Client: The target is a Fido domain-containing protein from Bacillales: MTRFLTEKEIIFLNALLIEKYTPGEQKGVKSPELLNSAVNRPKQSAFGQDAYPTLWLKAAALYASLCQNHPFHNANKRTGFAAMKQFLWLNGYRFAASEKEAEDYTVKVVTDKPSIEEIAMWIERWAEKR

The starting antibody Fv is: VH: QVQLQESGPGLVKPSETLSLTCTVSGFSVTDRKWHWVRQAPGKGLEWLGVIYSSGYTEYNTPFTSRLTISVDTSKNQFSLKLSSVTAADTAVYYCARREDKALLHWGQGTLVTVSS VL: EIVLTQSPDFQSVTPKEKVTITCRASQSVGDSLHWYQQKPDQSPKLLIKHASESASGIPSRFSGSGSGTDFTLTINSLEAEDAATYYCQQYNSYPLTFGQGTKLEIK

Predicted structure:
């Protein structure tokens, strides 16, 4: 059974990341509607079928939504990446890409907006069963 | 105990398709990522490609047009097909299991000779 | 593509000596560099993962060091059974690549 992150858990990640990397920036939710949308995107279904049927597609949907749609005042990219890693961890996987690989790809998610399928492949590429 | 065993024809004619199967025991083929590596006689190791549990594949650049890796979950197997072979494809072929970004478990290897 | 260059290609060594094999990467691989041992007519066997972590069951005389582009496999007090070919391999980026190998023989 897939363990999904809650809005509260992602808000907590945002606050922690701002404190660690950019203290002084405004923490917290800029758009509650966009946060709710990002949190629920991995759970979406149509006609009785999951829109994101694999763990990797679910992770990609969450990651892309947080990075691209900016539900927070600050640290949306860092929060999106951290949420993706935490989602994998809670579902039995560790994300094992190098720091440079992950930073470069997270920028690419925002600038190039790859398909969810491409992002899911990248996520699975670096996931290790724990 | 995880065990990997390669099987398939040891002799393949030039221009035909080399086809090998790796049978996995002691572990589900859906739980990890599975690699093919080859070694020409007297030469070093060459990575061919990987298949993920999702069925998604990545191939080494020289092989992208000729190589297909697939999985059969009902038989707990994954397979390699290499089309249009030449003598340069003569090698020992290994299947291997990824763990923690390393290739921990290897099959015994099977020699495939490409000859008329 | 990341090229791994090992040195030496071949070394004839005396038992109980210390042996050092190097691997240089054409660009940084962080610590995603692994070492394999291959004895004649056998499959490769993982010795060292992530530059310096011994695989399960590997004798303590084998150690690895390095990060980034320069890596070393060290065999302290070589034993006759260590006659083999040693390969480094990177998993920092696709395609995965191996060094050309270092063959050790016992005098």

Where do they meet?

Consultant: Mainly at the target's helical Met121, Glu124, Arg125 and Trp126, its strand residues Arg94, Ala127, Glu128 and Lys129, and its loop residue Ala96. Numbering is sequential along each chain. All structures and outcomes here are predictions, not measurements.

Client: Heavy-chain Ser53 and Ser54, in CDR-H2, both hydrogen-bond to target Glu124. Are p.Ser53Asn and p.Ser54Arg together expected to increase affinity?

Consultant: No; a large decrease is expected, and no reliable pose emerges. Larger side chains probably disrupt the close hydrogen bonding around that carboxylate.

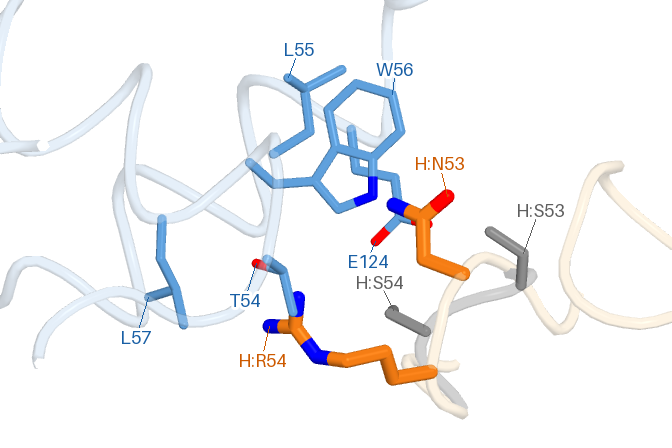
Heavy-chain p.Ser53Asn and p.Ser54Arg overlaid on the starting pose near target Trp56 and Glu124, with old side chains gray, new ones orange and target residues blue. The close-ups each come from a single predicted structure, whose polar contacts are dashed; the description keeps to bonds found in a majority of the models.

Client: Any binding benefit from heavy-chain p.Ser54Asp with light-chain p.Tyr94Asp? The serine bonds to target Glu124, and the CDR-L3 tyrosine rests against target Arg125.

Consultant: None. The pair is a major predicted liability, with uncertain contacts. One aspartate may repel Glu124, while the other removes aromatic packing.

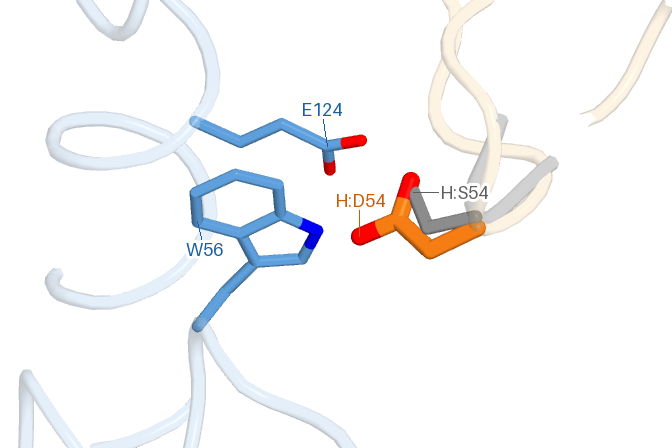
Heavy-chain p.Ser54Asp overlaid on the starting pose beside target Trp56 and Glu124.

Client: Is heavy-chain p.Arg32Ser with p.Ser53Gly predicted to improve on the current lead? The CDR-H1 arginine lies against target Lys129, and the serine bonds to target Glu124.

Consultant: No, a long step backward, without a dependable pose. Losing both the arginine's packing and the serine's hydroxyl may loosen these loops' hold.

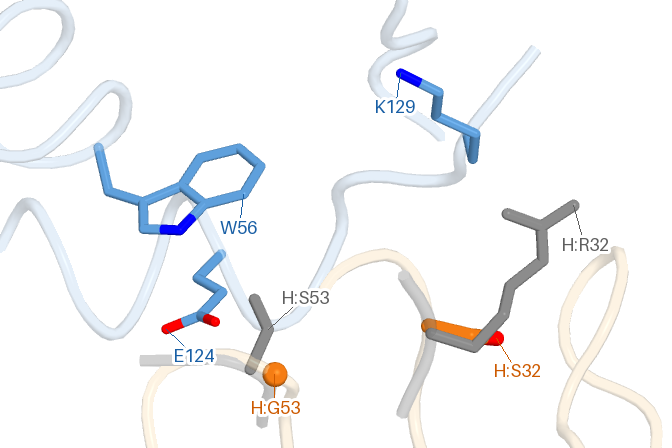
Heavy-chain p.Arg32Ser and p.Ser53Gly with target Trp56, Glu124 and Lys129.

Client: Heavy-chain Arg98, in CDR-H3, bonds to target Arg125's backbone and salt-bridges target Glu128. Light-chain Asn92 grazes target Ser98 and Trp126. Should p.Arg98Asn with p.Asn92His raise affinity?

Consultant: No; a steep drop is expected. The contacts are unresolved, but asparagine may be too short to reach Glu128, or histidine may fit poorly.

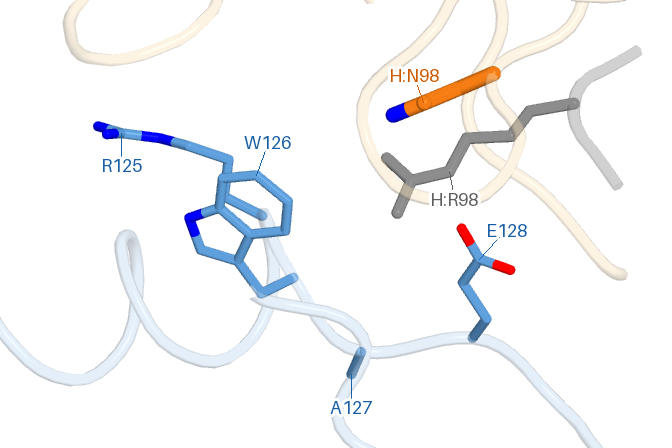
Heavy-chain p.Arg98Asn beside target Arg125 through Glu128.

Client: Heavy-chain Tyr52 lies against target Glu124 and Arg125, while light-chain Ser93 brushes target Trp126. Any benefit from p.Tyr52Arg with p.Ser93Val?

Consultant: None. They are a serious predicted liability, and the antibody cannot be placed reliably. Arginine may be a poor substitute for a flat ring against the helix.

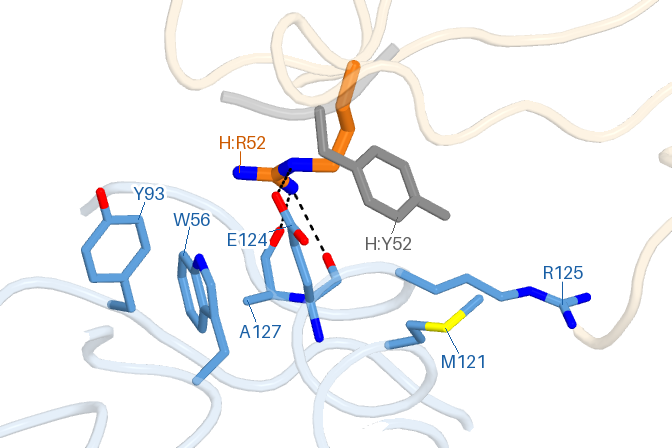
Heavy-chain p.Tyr52Arg near target Met121, Glu124 and Arg125.

Client: Heavy-chain Glu58 touches target Met121 and salt-bridges target Arg125. Is p.Glu58Ala an improvement when paired with heavy-chain p.Ser53Lys, which replaces a partner of target Glu124?

Consultant: No, a large predicted setback, with no trustworthy pose. Lysine's charge suits Glu124, but its length may not, and alanine cannot form the salt bridge.

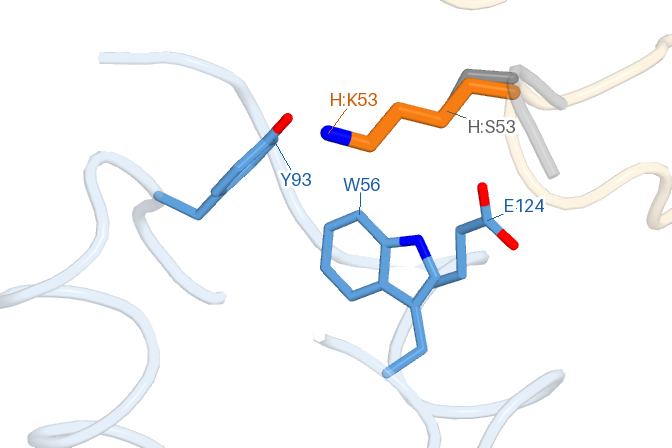
Heavy-chain p.Ser53Lys overlaid on the starting pose near target Trp56, Tyr93 and Glu124.

Client: Heavy-chain Asp100 salt-bridges target Arg94, and its backbone bonds to target Glu128. Should affinity rise with p.Asp100Tyr plus heavy-chain p.Ser54Arg, at a serine bonded to target Glu124?

Consultant: No; a sharp fall is expected, and the arrangement is uncertain. The likely costs are a lost charge pair and crowding near Glu124.

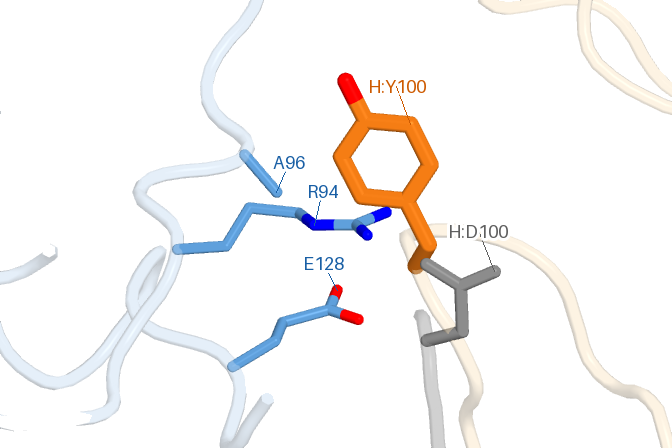
Heavy-chain p.Asp100Tyr with target Arg94, Ala96 and Glu128.

Client: Heavy-chain Lys33 leans on target Glu124 and bonds to the target backbone there and at Ala127. Light-chain Tyr91 rests on target Trp126. Any benefit from p.Lys33Arg with p.Tyr91Lys?

Consultant: None. They carry a heavy predicted penalty and give no convincing pose. Arginine's broader tip may not fit, and lysine probably replaces aromatic packing poorly.

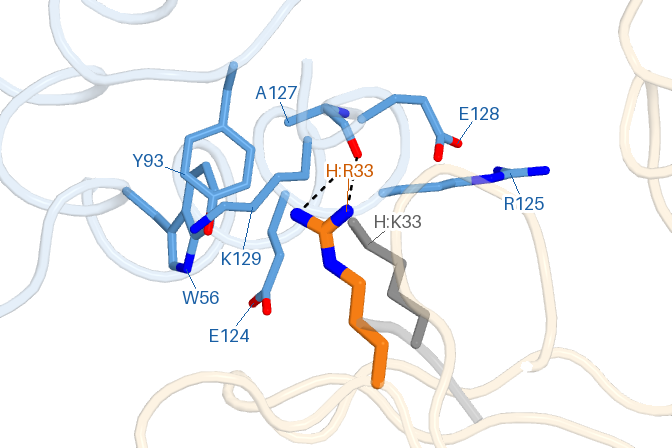
Heavy-chain p.Lys33Arg near target Glu124, Arg125 and Ala127.

Client: Does heavy-chain p.Ser54Thr with p.Arg98Gln improve on the current lead? The serine bonds to target Glu124, the arginine to target Arg125 and Glu128.

Consultant: No, it is predicted to be far worse, with contacts undetermined. Threonine's extra methyl may disturb the bonding to Glu124, though this variant cannot separate the mutations.

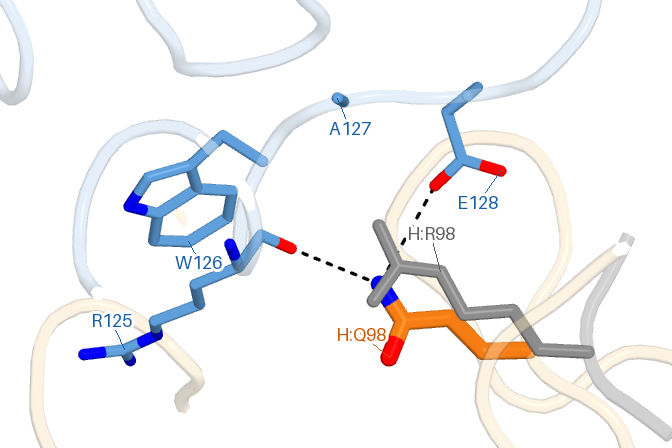
Heavy-chain p.Arg98Gln beside target Arg125 through Glu128.

Client: Heavy-chain Asp31 skims target Lys129, while heavy-chain Asp100 engages target Arg94 and Glu128. Are p.Asp31Lys and p.Asp100Arg expected to increase affinity?

Consultant: No; a decrease is expected. The new lysine makes no lasting contact, and the arginine only brushes target Glu128 and Lys129. Reversing the charge opposite Arg94 plausibly hurts, since that salt bridge disappears.

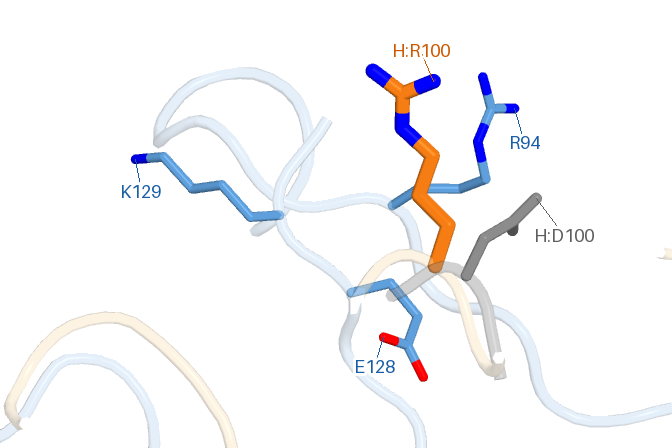
Heavy-chain p.Asp100Arg with target Arg94, Glu128 and Lys129.

Client: Any benefit from heavy-chain p.Lys33Tyr with p.Tyr52His? The lysine bonds to the target backbone at Glu124 and Ala127, and the tyrosine covers target Glu124 and Arg125.

Consultant: None. This is a severe predicted liability, lacking a settled pose. Tyrosine probably cannot reproduce lysine's bonds, and histidine offers less packing surface.

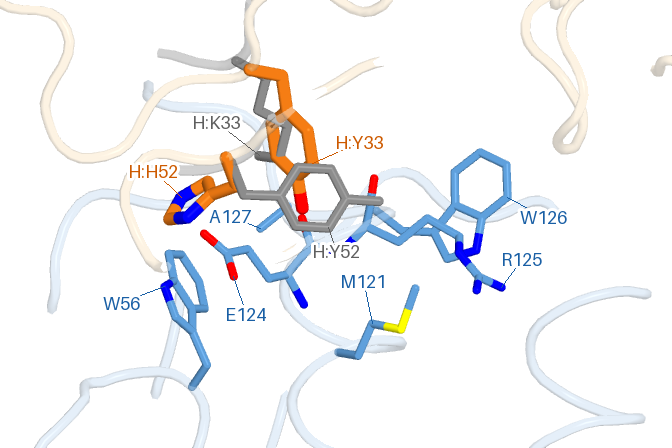
Heavy-chain p.Lys33Tyr and p.Tyr52His overlaid on the starting pose near target Glu124, Arg125 and Ala127.

Client: Heavy-chain Ser54 bonds to target Glu124, and heavy-chain Glu58 meets target Met121 and Arg125. Is p.Ser54Tyr with p.Glu58Lys predicted to be an improvement?

Consultant: No, a big step backward, with the placement in doubt. The ring may crowd Glu124, and lysine may repel Arg125.

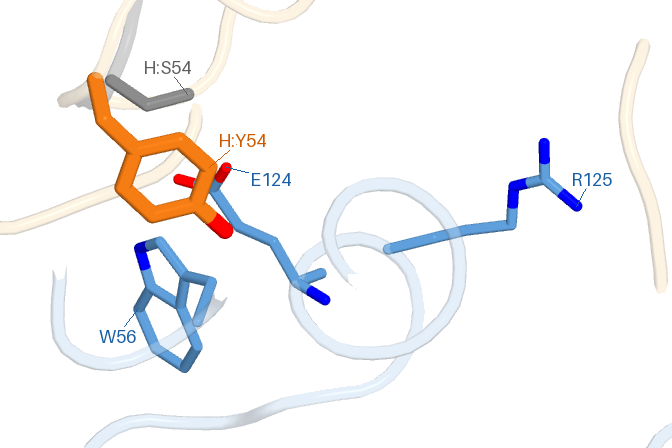
Heavy-chain p.Ser54Tyr overlaid on the starting pose beside target Trp56, Glu124 and Arg125.

Client: Should heavy-chain p.Arg98Tyr with light-chain p.Asn92Phe raise affinity? The arginine bonds to target Arg125 and Glu128, and the asparagine lightly touches target Ser98 and Trp126.

Consultant: No; a large decrease is expected. No credible pose shows why, though the rigid rings may be hard to accommodate. The starting design remains the current lead.

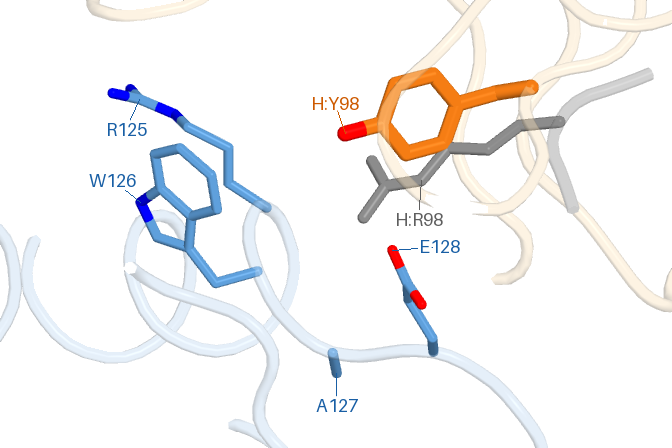
Heavy-chain p.Arg98Tyr beside target Arg125 through Glu128.

Client: Any benefit from heavy-chain p.Arg98Gln with light-chain p.Tyr94Phe? The arginine engages target Arg125 and Glu128, and the tyrosine rests against that same Arg125.

Consultant: Yes, a large predicted benefit, so both mutations enter the current lead. Heavy-chain Gln98 hydrogen-bonds to target Glu128, and light-chain Phe94 lies against target Arg125 and Trp126. Heavy-chain Lys33 gains a bond to target Arg125's backbone but loses its packing against target Glu124, and heavy-chain Glu58 leaves target Met121.

Glutamine may keep enough reach with less bulk, while a ring without its hydroxyl may settle more snugly. Neither earns sole credit, especially as the same glutamine fares badly alongside heavy-chain p.Ser54Thr.

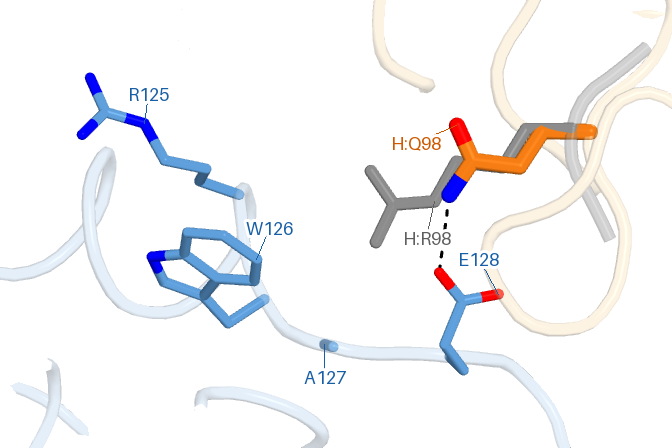
Heavy-chain p.Arg98Gln with target Arg125, Trp126, Ala127 and Glu128.

Client: Is heavy-chain p.Tyr52Arg with p.Ser54Thr predicted to improve on this lead? The tyrosine covers target Glu124 and Arg125, and the serine bonds to Glu124 through backbone and side chain.

Consultant: No, a major step backward. The arginine lies against and salt-bridges target Glu124, also bonding to the target backbone there and at Ala127. The threonine keeps only the side-chain bond, heavy-chain Ser53 loses its bond to Glu124, and heavy-chain Tyr56 shifts from target Met121 to Arg125. The new salt bridge apparently cannot make up for the disturbed serine network.

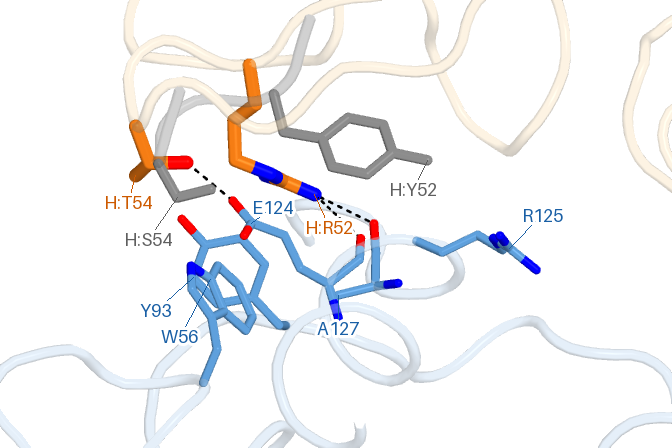
Heavy-chain p.Tyr52Arg and p.Ser54Thr near target Glu124, Arg125 and Ala127.

Client: Heavy-chain Tyr56, in CDR-H2, rests on target Met121, while light-chain Leu96, in CDR-L3, has no consistent target contact. Are p.Tyr56Ser and p.Leu96Pro expected to increase affinity?

Consultant: Yes, an increase is expected, and both are kept. The serine only grazes target Met121 and Glu124, and the proline makes no stable contact. Heavy-chain Glu58 regains target Met121, while light-chain Phe94 loses target Trp126. These contacts do not readily explain the gain; proline might help shape its loop.

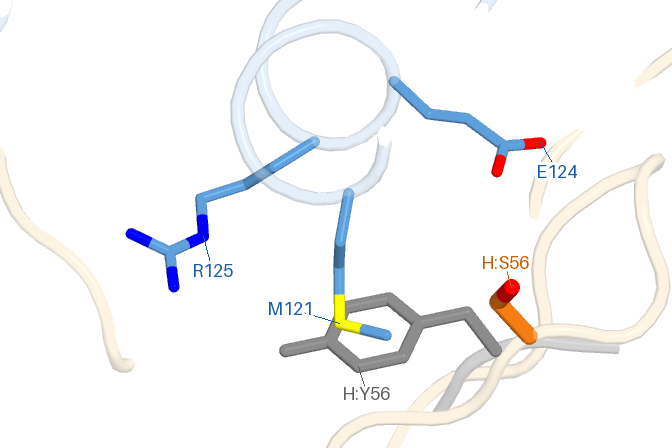
Heavy-chain p.Tyr56Ser with target Met121, Glu124 and Arg125.

Client: Which design comes out best overall?

Consultant: The one carrying heavy-chain p.Tyr56Ser and p.Arg98Gln with light-chain p.Tyr94Phe and p.Leu96Pro. It is predicted to be far better than the start, with a confidently modelled interface.

Its sequence is: VH: QVQLQESGPGLVKPSETLSLTCTVSGFSVTDRKWHWVRQAPGKGLEWLGVIYSSGSTEYNTPFTSRLTISVDTSKNQFSLKLSSVTAADTAVYYCARQEDKALLHWGQGTLVTVSS VL: EIVLTQSPDFQSVTPKEKVTITCRASQSVGDSLHWYQQKPDQSPKLLIKHASESASGIPSRFSGSGSGTDFTLTINSLEAEDAATYYCQQYNSFPPTFGQGTKLEIK

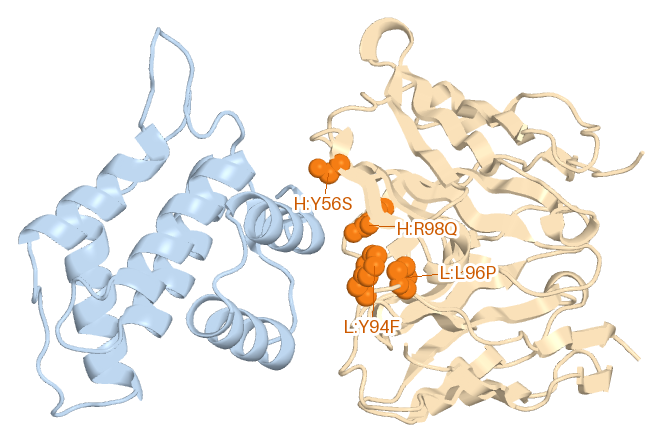
The whole final complex, with the target pale blue, the binder pale orange and side chains that differ from the start as orange spheres.

Client: What does this target want from a binder?

Consultant: The predictions favor small hydroxyl side chains, heavy-chain Ser53 and Ser54, around target Glu124, with heavy-chain Lys33 bonding to the nearby target backbone. They favor acids opposite the target's arginines: heavy-chain Glu58 for Arg125 and heavy-chain Asp100 for Arg94. Target Glu128 takes hydrogen bonds from heavy-chain Gln98 and the CDR-H3 backbone. Heavy-chain Lys101, never varied, also contacts target Ala96 and Trp126, while heavy-chain Arg32 meets target Lys129.

Aromatic rings are favored along the helix: heavy-chain Tyr52 against target Glu124 and Arg125, light-chain Phe94 against target Arg125, and light-chain Tyr91 against target Trp126.

Because the mutations come in pairs, single-position preferences remain inferences. Still, the predictions argue against enlarging the two serines at target Glu124, removing or reversing those acidic charges, or trading those three rings for charged side chains.